Side-chain swaps in a minibinder against a Ruminococcus GH25 lysozyme

The target was a GH25 family lysozyme from Ruminococcus sp. 210702-SL.1.03, and the sequence used may represent one domain of the protein.

Target sequence: MQIGYGRYAGQIDKTFARNYSECKKHGIPCGGYWFSYATTADEARAEAKCCIAAIKGKQFEYPIYFDVEGKSLVGKTGVSAMCKAFCEELEKAGYFAGIYMSR

The starting design was a 92-residue minibinder: QEFKILNPKEQKELMRVALERLLKNYGSKLSEKQKKAAEELLKEVKKVKADEESVNYFQFKMFAKAHKAGISINLLMKALPKNQRFVMFKIQ

Predicted starting complex, target first:
């Protein structure tokens, strides 16, 4: 399920709270993703902090995926640095991160 | 620390390594049911085709089966190298 997007407070997907509640109500394994608008590692770290705030107190059976679609202008090294920053921040907060990407 | 974004072949190998390390390094924390589930997943991952769709499907299966068997996502994620994380590929 989509959790939210970007690096500013309150950019949470409108359906997230209900979708999470329905997953737990029905015993369905739950996962989420954060849609990235970052172009730098510092921006990705800010996105991770927004994501952590959105999922506080929730439990997931899949990783929280960092969605890095549409990053053609950032380059592979830049995308790698963004992924590192996001994953490190989530792990420091006690969550588990994965990567979601397109070709 | 260098972070690597994996291709499908490397993602398959990471899943295999994670399952192997889960059994080797954290096996004492697993019940017989949990060990059996992890062993079955390890056997299955070796047969997974190294393409985007196959590795995506196995990743979903791996986490779902682990959860059903009661294996903590924390233990599975602890089995990963610090510079690698699981990848899901967008399919068009």
């Amino acid at each position: 399920m989509q959790i939210g997007y970007g690096r500013y407070a309150g950019q949470i997907d409108k359906t997230f709270a209900r979708n999470y509640s329905e997953c737990k109500k029905h015993g369905i394994p739950c996962g989420g993703y954060w849609f990235s608008y970052a172009t730098t590692a510092d921006e990705a770290r800010a996105e991770a902090k927004c994501c952590i705030a959105a999922i506080k107190g929730k439990q997931f059976e899949y990783p929280i995926y960092f969605d890095v679609e549409g990053k053609s202008l950032v380059g592979k090294t830049g995308v790698s640095a963004m992924c590192k920053a996001f994953c490190e921040e989530l792990e420091k907060a006690g969550y588990f991160a994965g990567i979601y990407m397109s070709r | 620390q260098e972070f690597k974004i994996l291709n499908p072949k490397e993602q398959k190998e990471l899943m295999r390594v994670a399952l192997e390390r889960l059994l080797k390094n954290y096996g004492s924390k697993l019940s017989e049911k949990q060990k059996k589930a992890a062993e079955e997943l390890l056997k299955e991952v070796k047969k997974v085709k190294a393409d985007e769709e196959s590795v995506n499907y196995f990743q979903f299966k791996m986490f779902a089966k682990a959860h059903k068997a009661g294996i903590s996502i924390n233990l599975l994620m602890k089995a990963l190298p610090k510079n690698q994380r699981f990848v899901m590929f967008k399919i068009q």

The site on the target took in a helical face from V79 to E91, a strand from A97 to M101, the strand residue Y65, and loops carrying E61, Y62, P63, E69, F96 and R103. The binder's N-terminal loop lay against the helical face, its third and fourth helices covered the area around target Y62 and F96, and its C-terminal stretch paired with the target strand through backbone hydrogen bonds.

Every structure and outcome here was predicted, and none came from a measurement. Each step made one swap in the parent, meaning the best design up to that point.

1. Q1->E changed the binder's first residue, a loop glutamine that only grazed target K84. The variant scored level with the parent and was not kept. The glutamate made the same marginal contact. An acid near a lysine can form a salt bridge, but none appeared, perhaps because a chain end is too mobile to hold one.

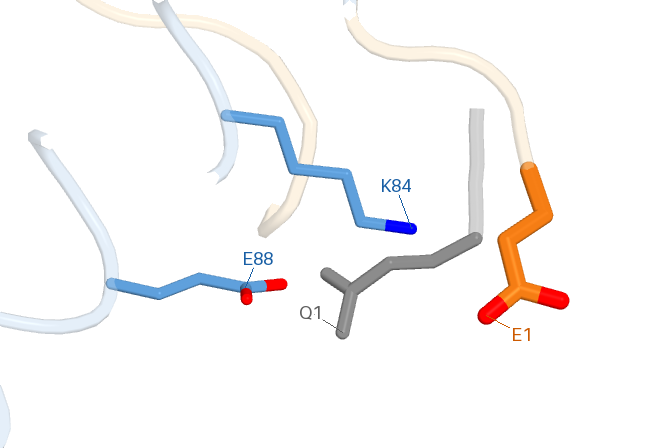
Q1->E beside target K84 and E88, with the old side chain in gray, the new one in orange and target residues in blue. Throughout, dashed lines are the polar contacts of just the one model drawn; the discussion ignores those that don't recur across predictions.

2. F63->K put a lysine in the binder's third helix, where phenylalanine had rested against target Y62 and P63. Predicted binding was far worse, and the swap was dropped. The variant could not be placed reliably on the target, so there were no new contacts to read. Tyrosine and proline both offer good surfaces for a flat ring, and a flexible, charged chain was probably a poor substitute.

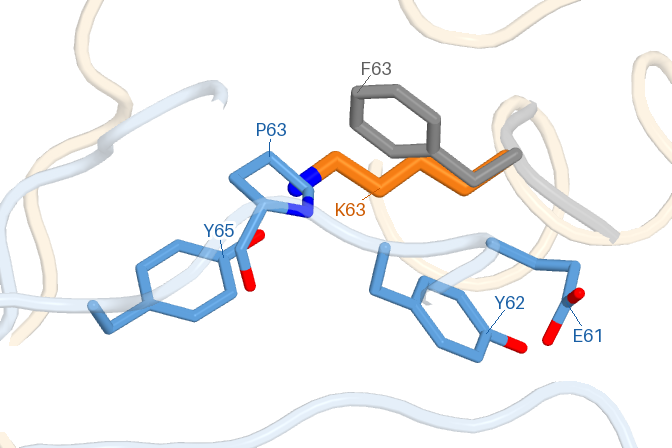
F63->K, overlaid on the parent's pose, with target E61, Y62, P63 and Y65.

3. E52->Y replaced a third-helix glutamate that lay against target R103. The result was about even, so the parent stayed. Tyrosine also lay against R103, while binder K90 lost its contact with target S102. An aromatic ring can sit comfortably along an arginine, which may have made it an equal trade for the acid.

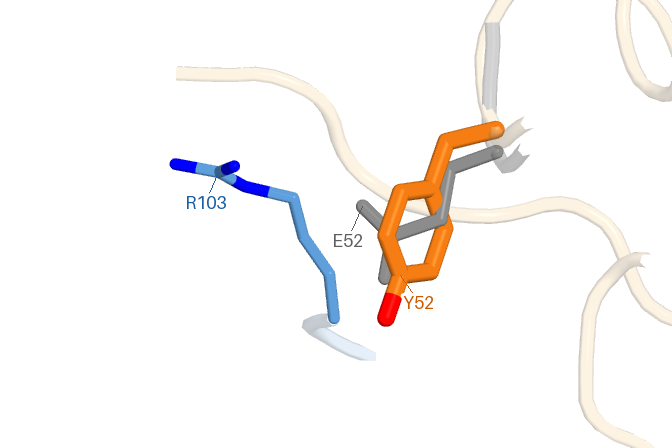
E52->Y next to target R103.

4. E52->Q exchanged the same glutamate, still against target R103, for its neutral amide. This design scored far below the parent and was discarded. Glutamine hardly reached R103, and contacts shifted elsewhere. Binder F3, I5 and N74 came away from target C87, V79 and F96 respectively, while binder F63 and L80 met target F96 and binder R85 met target C87. Lost charge alone was an unlikely cause, since neutral tyrosine had been tolerated, and the contacts did not clearly explain so large a drop.

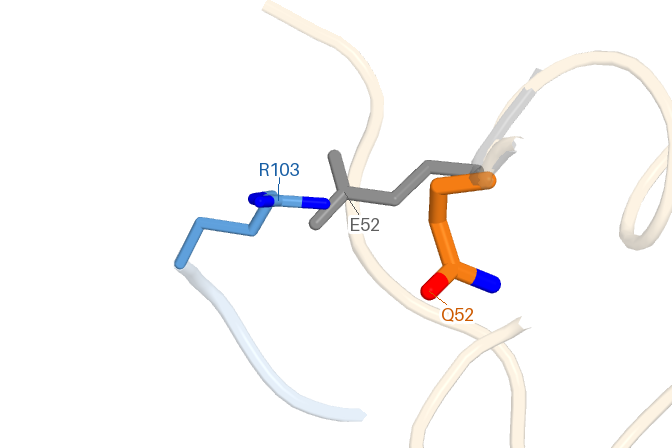
E52->Q next to target R103.

5. A64->H enlarged a third-helix alanine that just brushed target Y62. Predicted binding was essentially unchanged, and alanine was retained. Histidine skimmed target P29 and Y62 without settling on either. The position seemed to lie at the rim of the interface, with room for a larger side chain but little for it to grip.

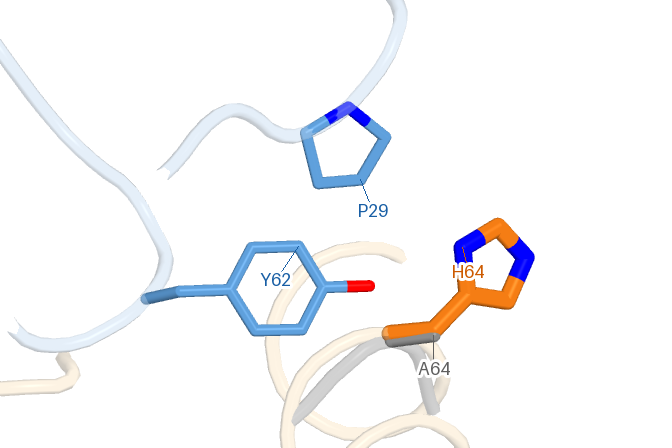
A64->H with target P29 and Y62.

6. V87->D introduced an acid into the binder's strand, where valine had nestled against target I99 and M101. The variant was predicted to bind far worse and was set aside. Aspartate kept only a faint contact with I99, and binder I5 lost target V79. The likely cost was placing a charge against two nonpolar side chains. Aspartate also favors strand structure much less than valine does.

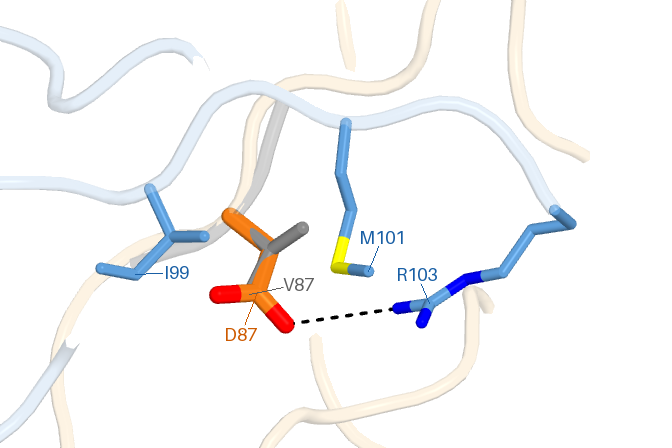
V87->D with target I99, M101 and R103.

7. F63->A cut the binder side chain on target Y62 and P63 back to a methyl group. It scored far below the parent, which kept its phenylalanine. No dependable bound arrangement emerged. Because alanine added no charge, this suggested that losing the ring's contact surface was damaging in itself.

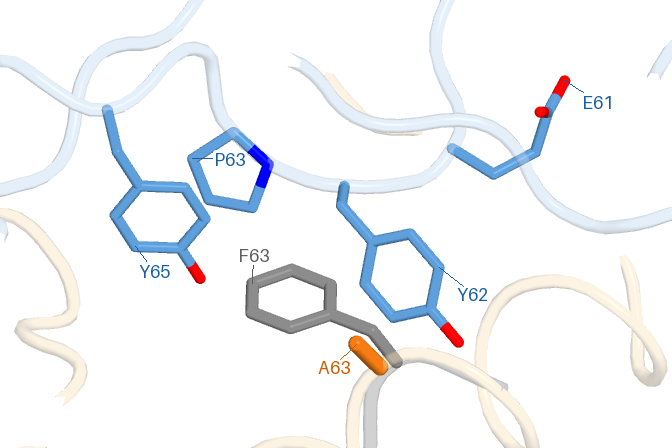
F63->A, overlaid on the parent's pose, with target E61, Y62, P63 and Y65.

8. F63->R offered target Y62 and P63 an arginine, long and flat at its tip, in place of the phenyl ring they had touched. The prediction was for far worse binding, and the swap went no further. The binder's placement was again uncertain. Arginine can stack on aromatic residues, and target E61 was nearby, but apparently neither possibility made up for a compact ring close to the backbone.

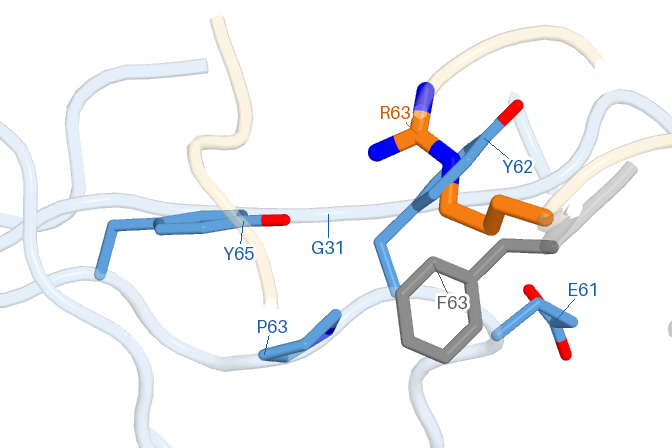
F63->R, overlaid on the parent's pose, with target G31, E61, Y62, P63 and Y65.

9. N74->K altered a residue of the binder's fourth helix that leaned on target F96. The two designs scored about alike, leaving the parent in place. Lysine also leaned on F96, while binder I5 slipped off target V79. The contact with F96 probably did not depend on asparagine's amide, since a lysine's carbon chain could supply similar surface.

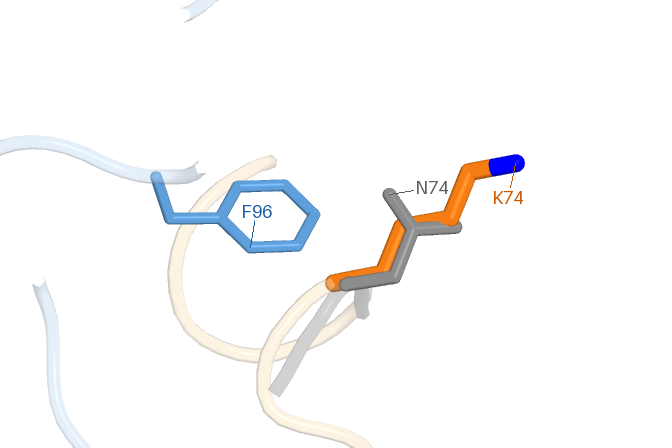
N74->K beside target F96.

10. F63->T placed a small, branched, polar residue where the binder's ring had covered target Y62 and P63. This variant fell far below the parent and was dropped, with no trustworthy model of its complex. Threonine presumably covered too little of the patch, and its branching near the backbone is also less suited to a helix.

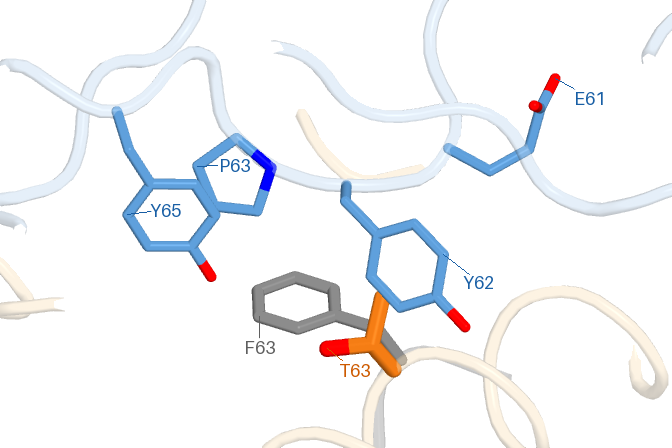
F63->T, overlaid on the parent's pose, with target E61, Y62, P63 and Y65.

11. R85->G removed a binder loop side chain that formed a salt bridge with target E91. The design scored on a par with the parent and was not adopted. Glycine had no persistent contact with the target. Binder F63 and L76 gained contact with target F96 as binder N74 lost it, and binder M77 reached target E91. Either the salt bridge was worth little, as is common near solvent, or the new contacts offset its loss.

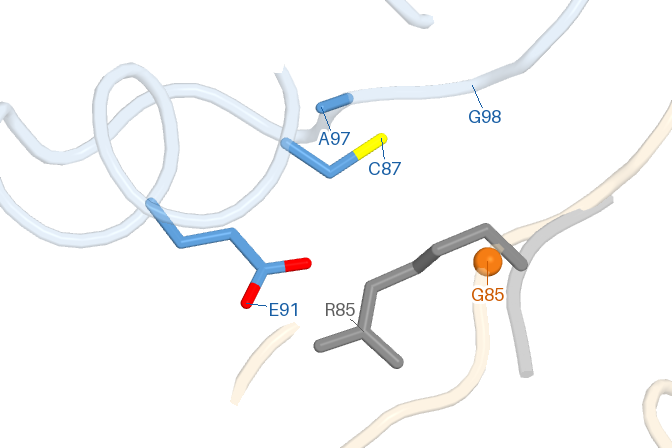
R85->G with target C87, E91, A97 and G98.

12. F3->V shrank a residue in the binder's N-terminal loop. Its ring had touched target C83, K84, C87 and I99, and its backbone had hydrogen-bonded to target S80. The variant was predicted to bind worse, so phenylalanine stayed. Valine preserved the hydrogen bond and the contacts with C83 and K84, but fell short of C87 and I99. It was probably too small to span the gap between the target's helix and strand.

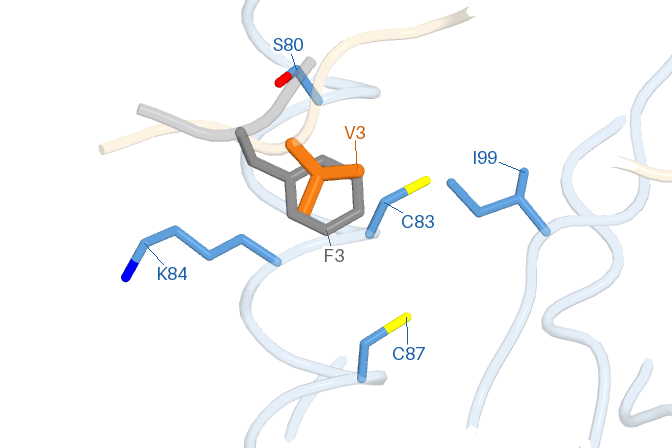
F3->V with target S80, C83, K84, C87 and I99.

13. V87->I added one carbon to the binder strand residue lying on target I99 and M101. This made no appreciable difference to predicted binding, and the parent stood. Isoleucine held on to I99 but not M101, and binder I5 lost target V79. Set beside the aspartate result, this suggested that nonpolar, strand-friendly character mattered more here than extra bulk.

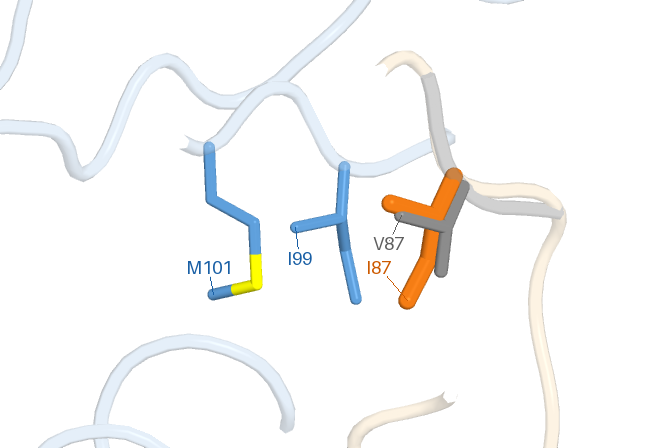
V87->I with target I99 and M101.

14. F3->W enlarged the binder ring that sat among target C83, K84, C87 and I99. It scored about the same as the parent and was not carried forward. Tryptophan reproduced those contacts and the backbone hydrogen bond to target S80. Elsewhere, binder F63 and L80 picked up target F96, binder N74 left it, and binder M77 met target E91. Either aromatic residue seemed able to span this spot, with no evident reward for the bigger one.

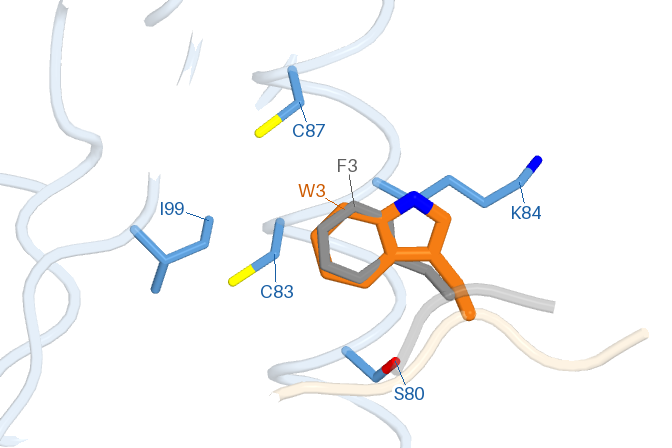
F3->W with target S80, C83, K84, C87 and I99.

15. L80->K put a positive charge in the loop after the binder's fourth helix, where leucine had made no lasting contact with the target. The variant scored above the parent and took its place. Lysine formed a salt bridge with target E91 and lay against target F96. Binder F63 also gained F96, and binder M77 reached target G94. At the other end, binder F3 traded its hydrogen bond to target S80 for a packing contact and lost target C87, while binder I5 lost target V79. Lysine probably suited the spot because its carbon chain could rest on the aromatic ring while its amine reached the acid.

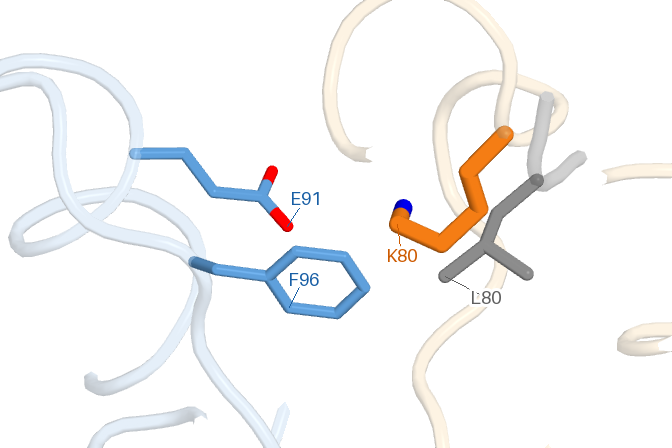
L80->K with target E91 and F96.

16. R85->Y was made in the parent carrying K80, where the binder's arginine touched target C87 and formed a salt bridge with target E91. Predicted binding was better, and this design became the parent. Tyrosine fitted against target C87, E91 and A97 and hydrogen-bonded to E91. Binder I5, L76 and M77 also gained contacts with target C83, F96 and Y95 respectively. The ring likely added packing that neither arginine nor glycine supplied while keeping a polar link to E91. Binder K80 may have made a second positive charge unnecessary, though the tyrosine was never tested without it.

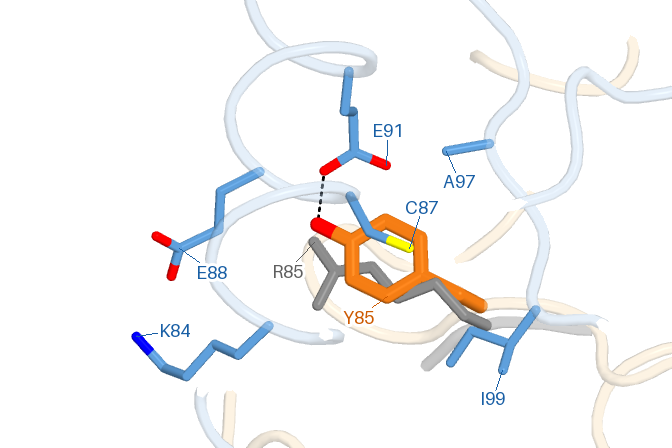
R85->Y with target K84, C87, E88, E91, A97 and I99.

17. I5->M substituted a longer, unbranched side chain for the binder loop isoleucine that touched target S80, C83 and M101. The design scored below the parent and was not kept. Methionine retained only M101. Binder V87 gained target I99, but binder N83 and Y85 both lost hydrogen bonds to target E91, and Y85 came off target A97. Isoleucine's branched shape may have seated this loop against the target helix in a way that also supported the neighboring contacts.

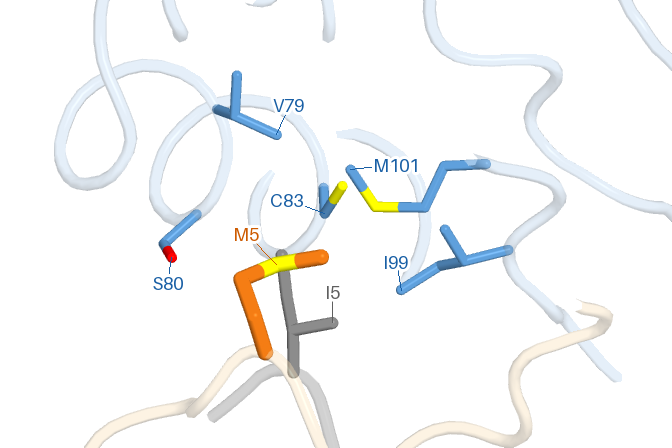
I5->M with target V79, S80, C83, I99 and M101.

18. E52->Y came up again, now in the parent with K80 and Y85, where the binder's glutamate formed a salt bridge with target R103. Predicted binding hardly moved, and glutamate stayed. As before, tyrosine lay against R103 and binder K90 lost target S102. Contact between ring and arginine apparently compensated for the salt bridge without improving on it.

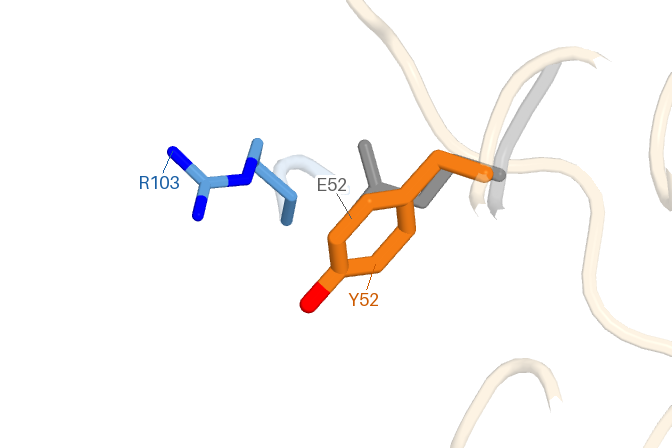
E52->Y beside target R103.

19. F63->H put a smaller, more polar ring at the binder position that by now touched target Y62, P63 and F96. The variant scored roughly level with the parent, which was retained. Histidine kept all of those contacts, and binder E52 gained packing against target R103. This supported the idea that the patch needed a flat aromatic ring more than strong hydrophobicity. However, the other swaps here had been made in the starting design, so the later parent may also have been more forgiving.

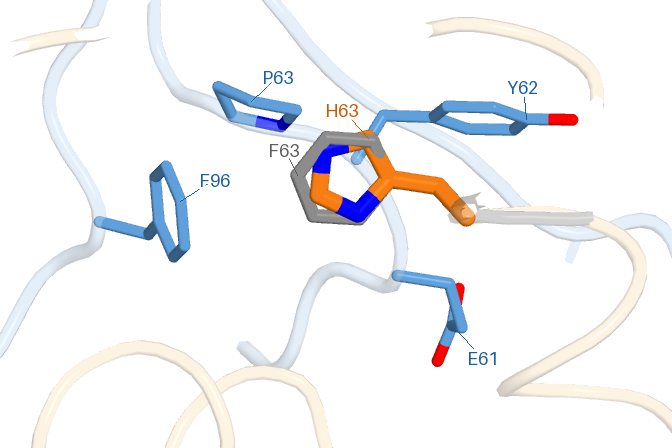
F63->H with target E61, Y62, P63 and F96.

The best design overall was the one from step 16, which carried L80->K and R85->Y. It scored far above the starting design, and its interface was predicted with confidence.

Final sequence: QEFKILNPKEQKELMRVALERLLKNYGSKLSEKQKKAAEELLKEVKKVKADEESVNYFQFKMFAKAHKAGISINLLMKAKPKNQYFVMFKIQ

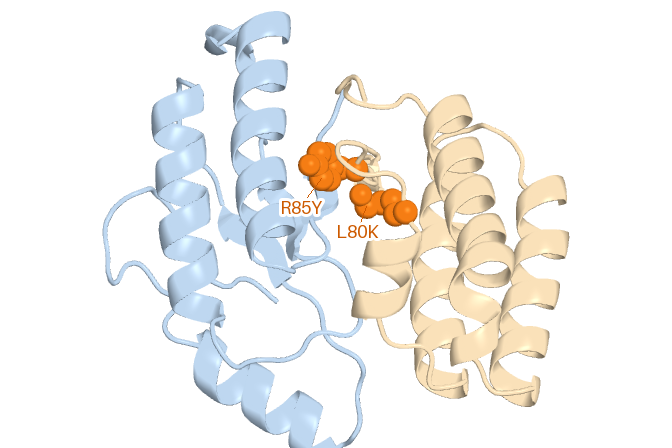
The whole final complex, with the target in pale blue, the binder in pale orange and the side chains changed by L80->K and R85->Y as orange spheres.

Against this target, the predictions favored side chains that combined packing with a polar link to target E91. Lysine at binder position 80 did so while resting on target F96, and tyrosine at 85 did so against target C87 and A97. They also favored an aromatic ring at binder 63 over target Y62 and P63, either phenylalanine or, in the later parent, histidine. The binder's N-terminal loop did best with phenylalanine or tryptophan at 3 and isoleucine at 5. Binder 87 accepted valine or isoleucine, although it was not a steady contact in the final model, and binder 52 accepted glutamate or tyrosine beside target R103.

The final model also relied on positions that were never varied. Binder I73, L76 and M77 gathered around target F96, binder F86, M88 and K90 paired their backbones with the target strand, and K90 formed a salt bridge with target E69. The swaps tried at binder positions 1, 64 and 74 made little difference. What the predictions disfavored in the binder was a small or positively charged residue at 63, aspartate at 87, valine at 3, methionine at 5 and, for reasons that remained unclear, glutamine at 52.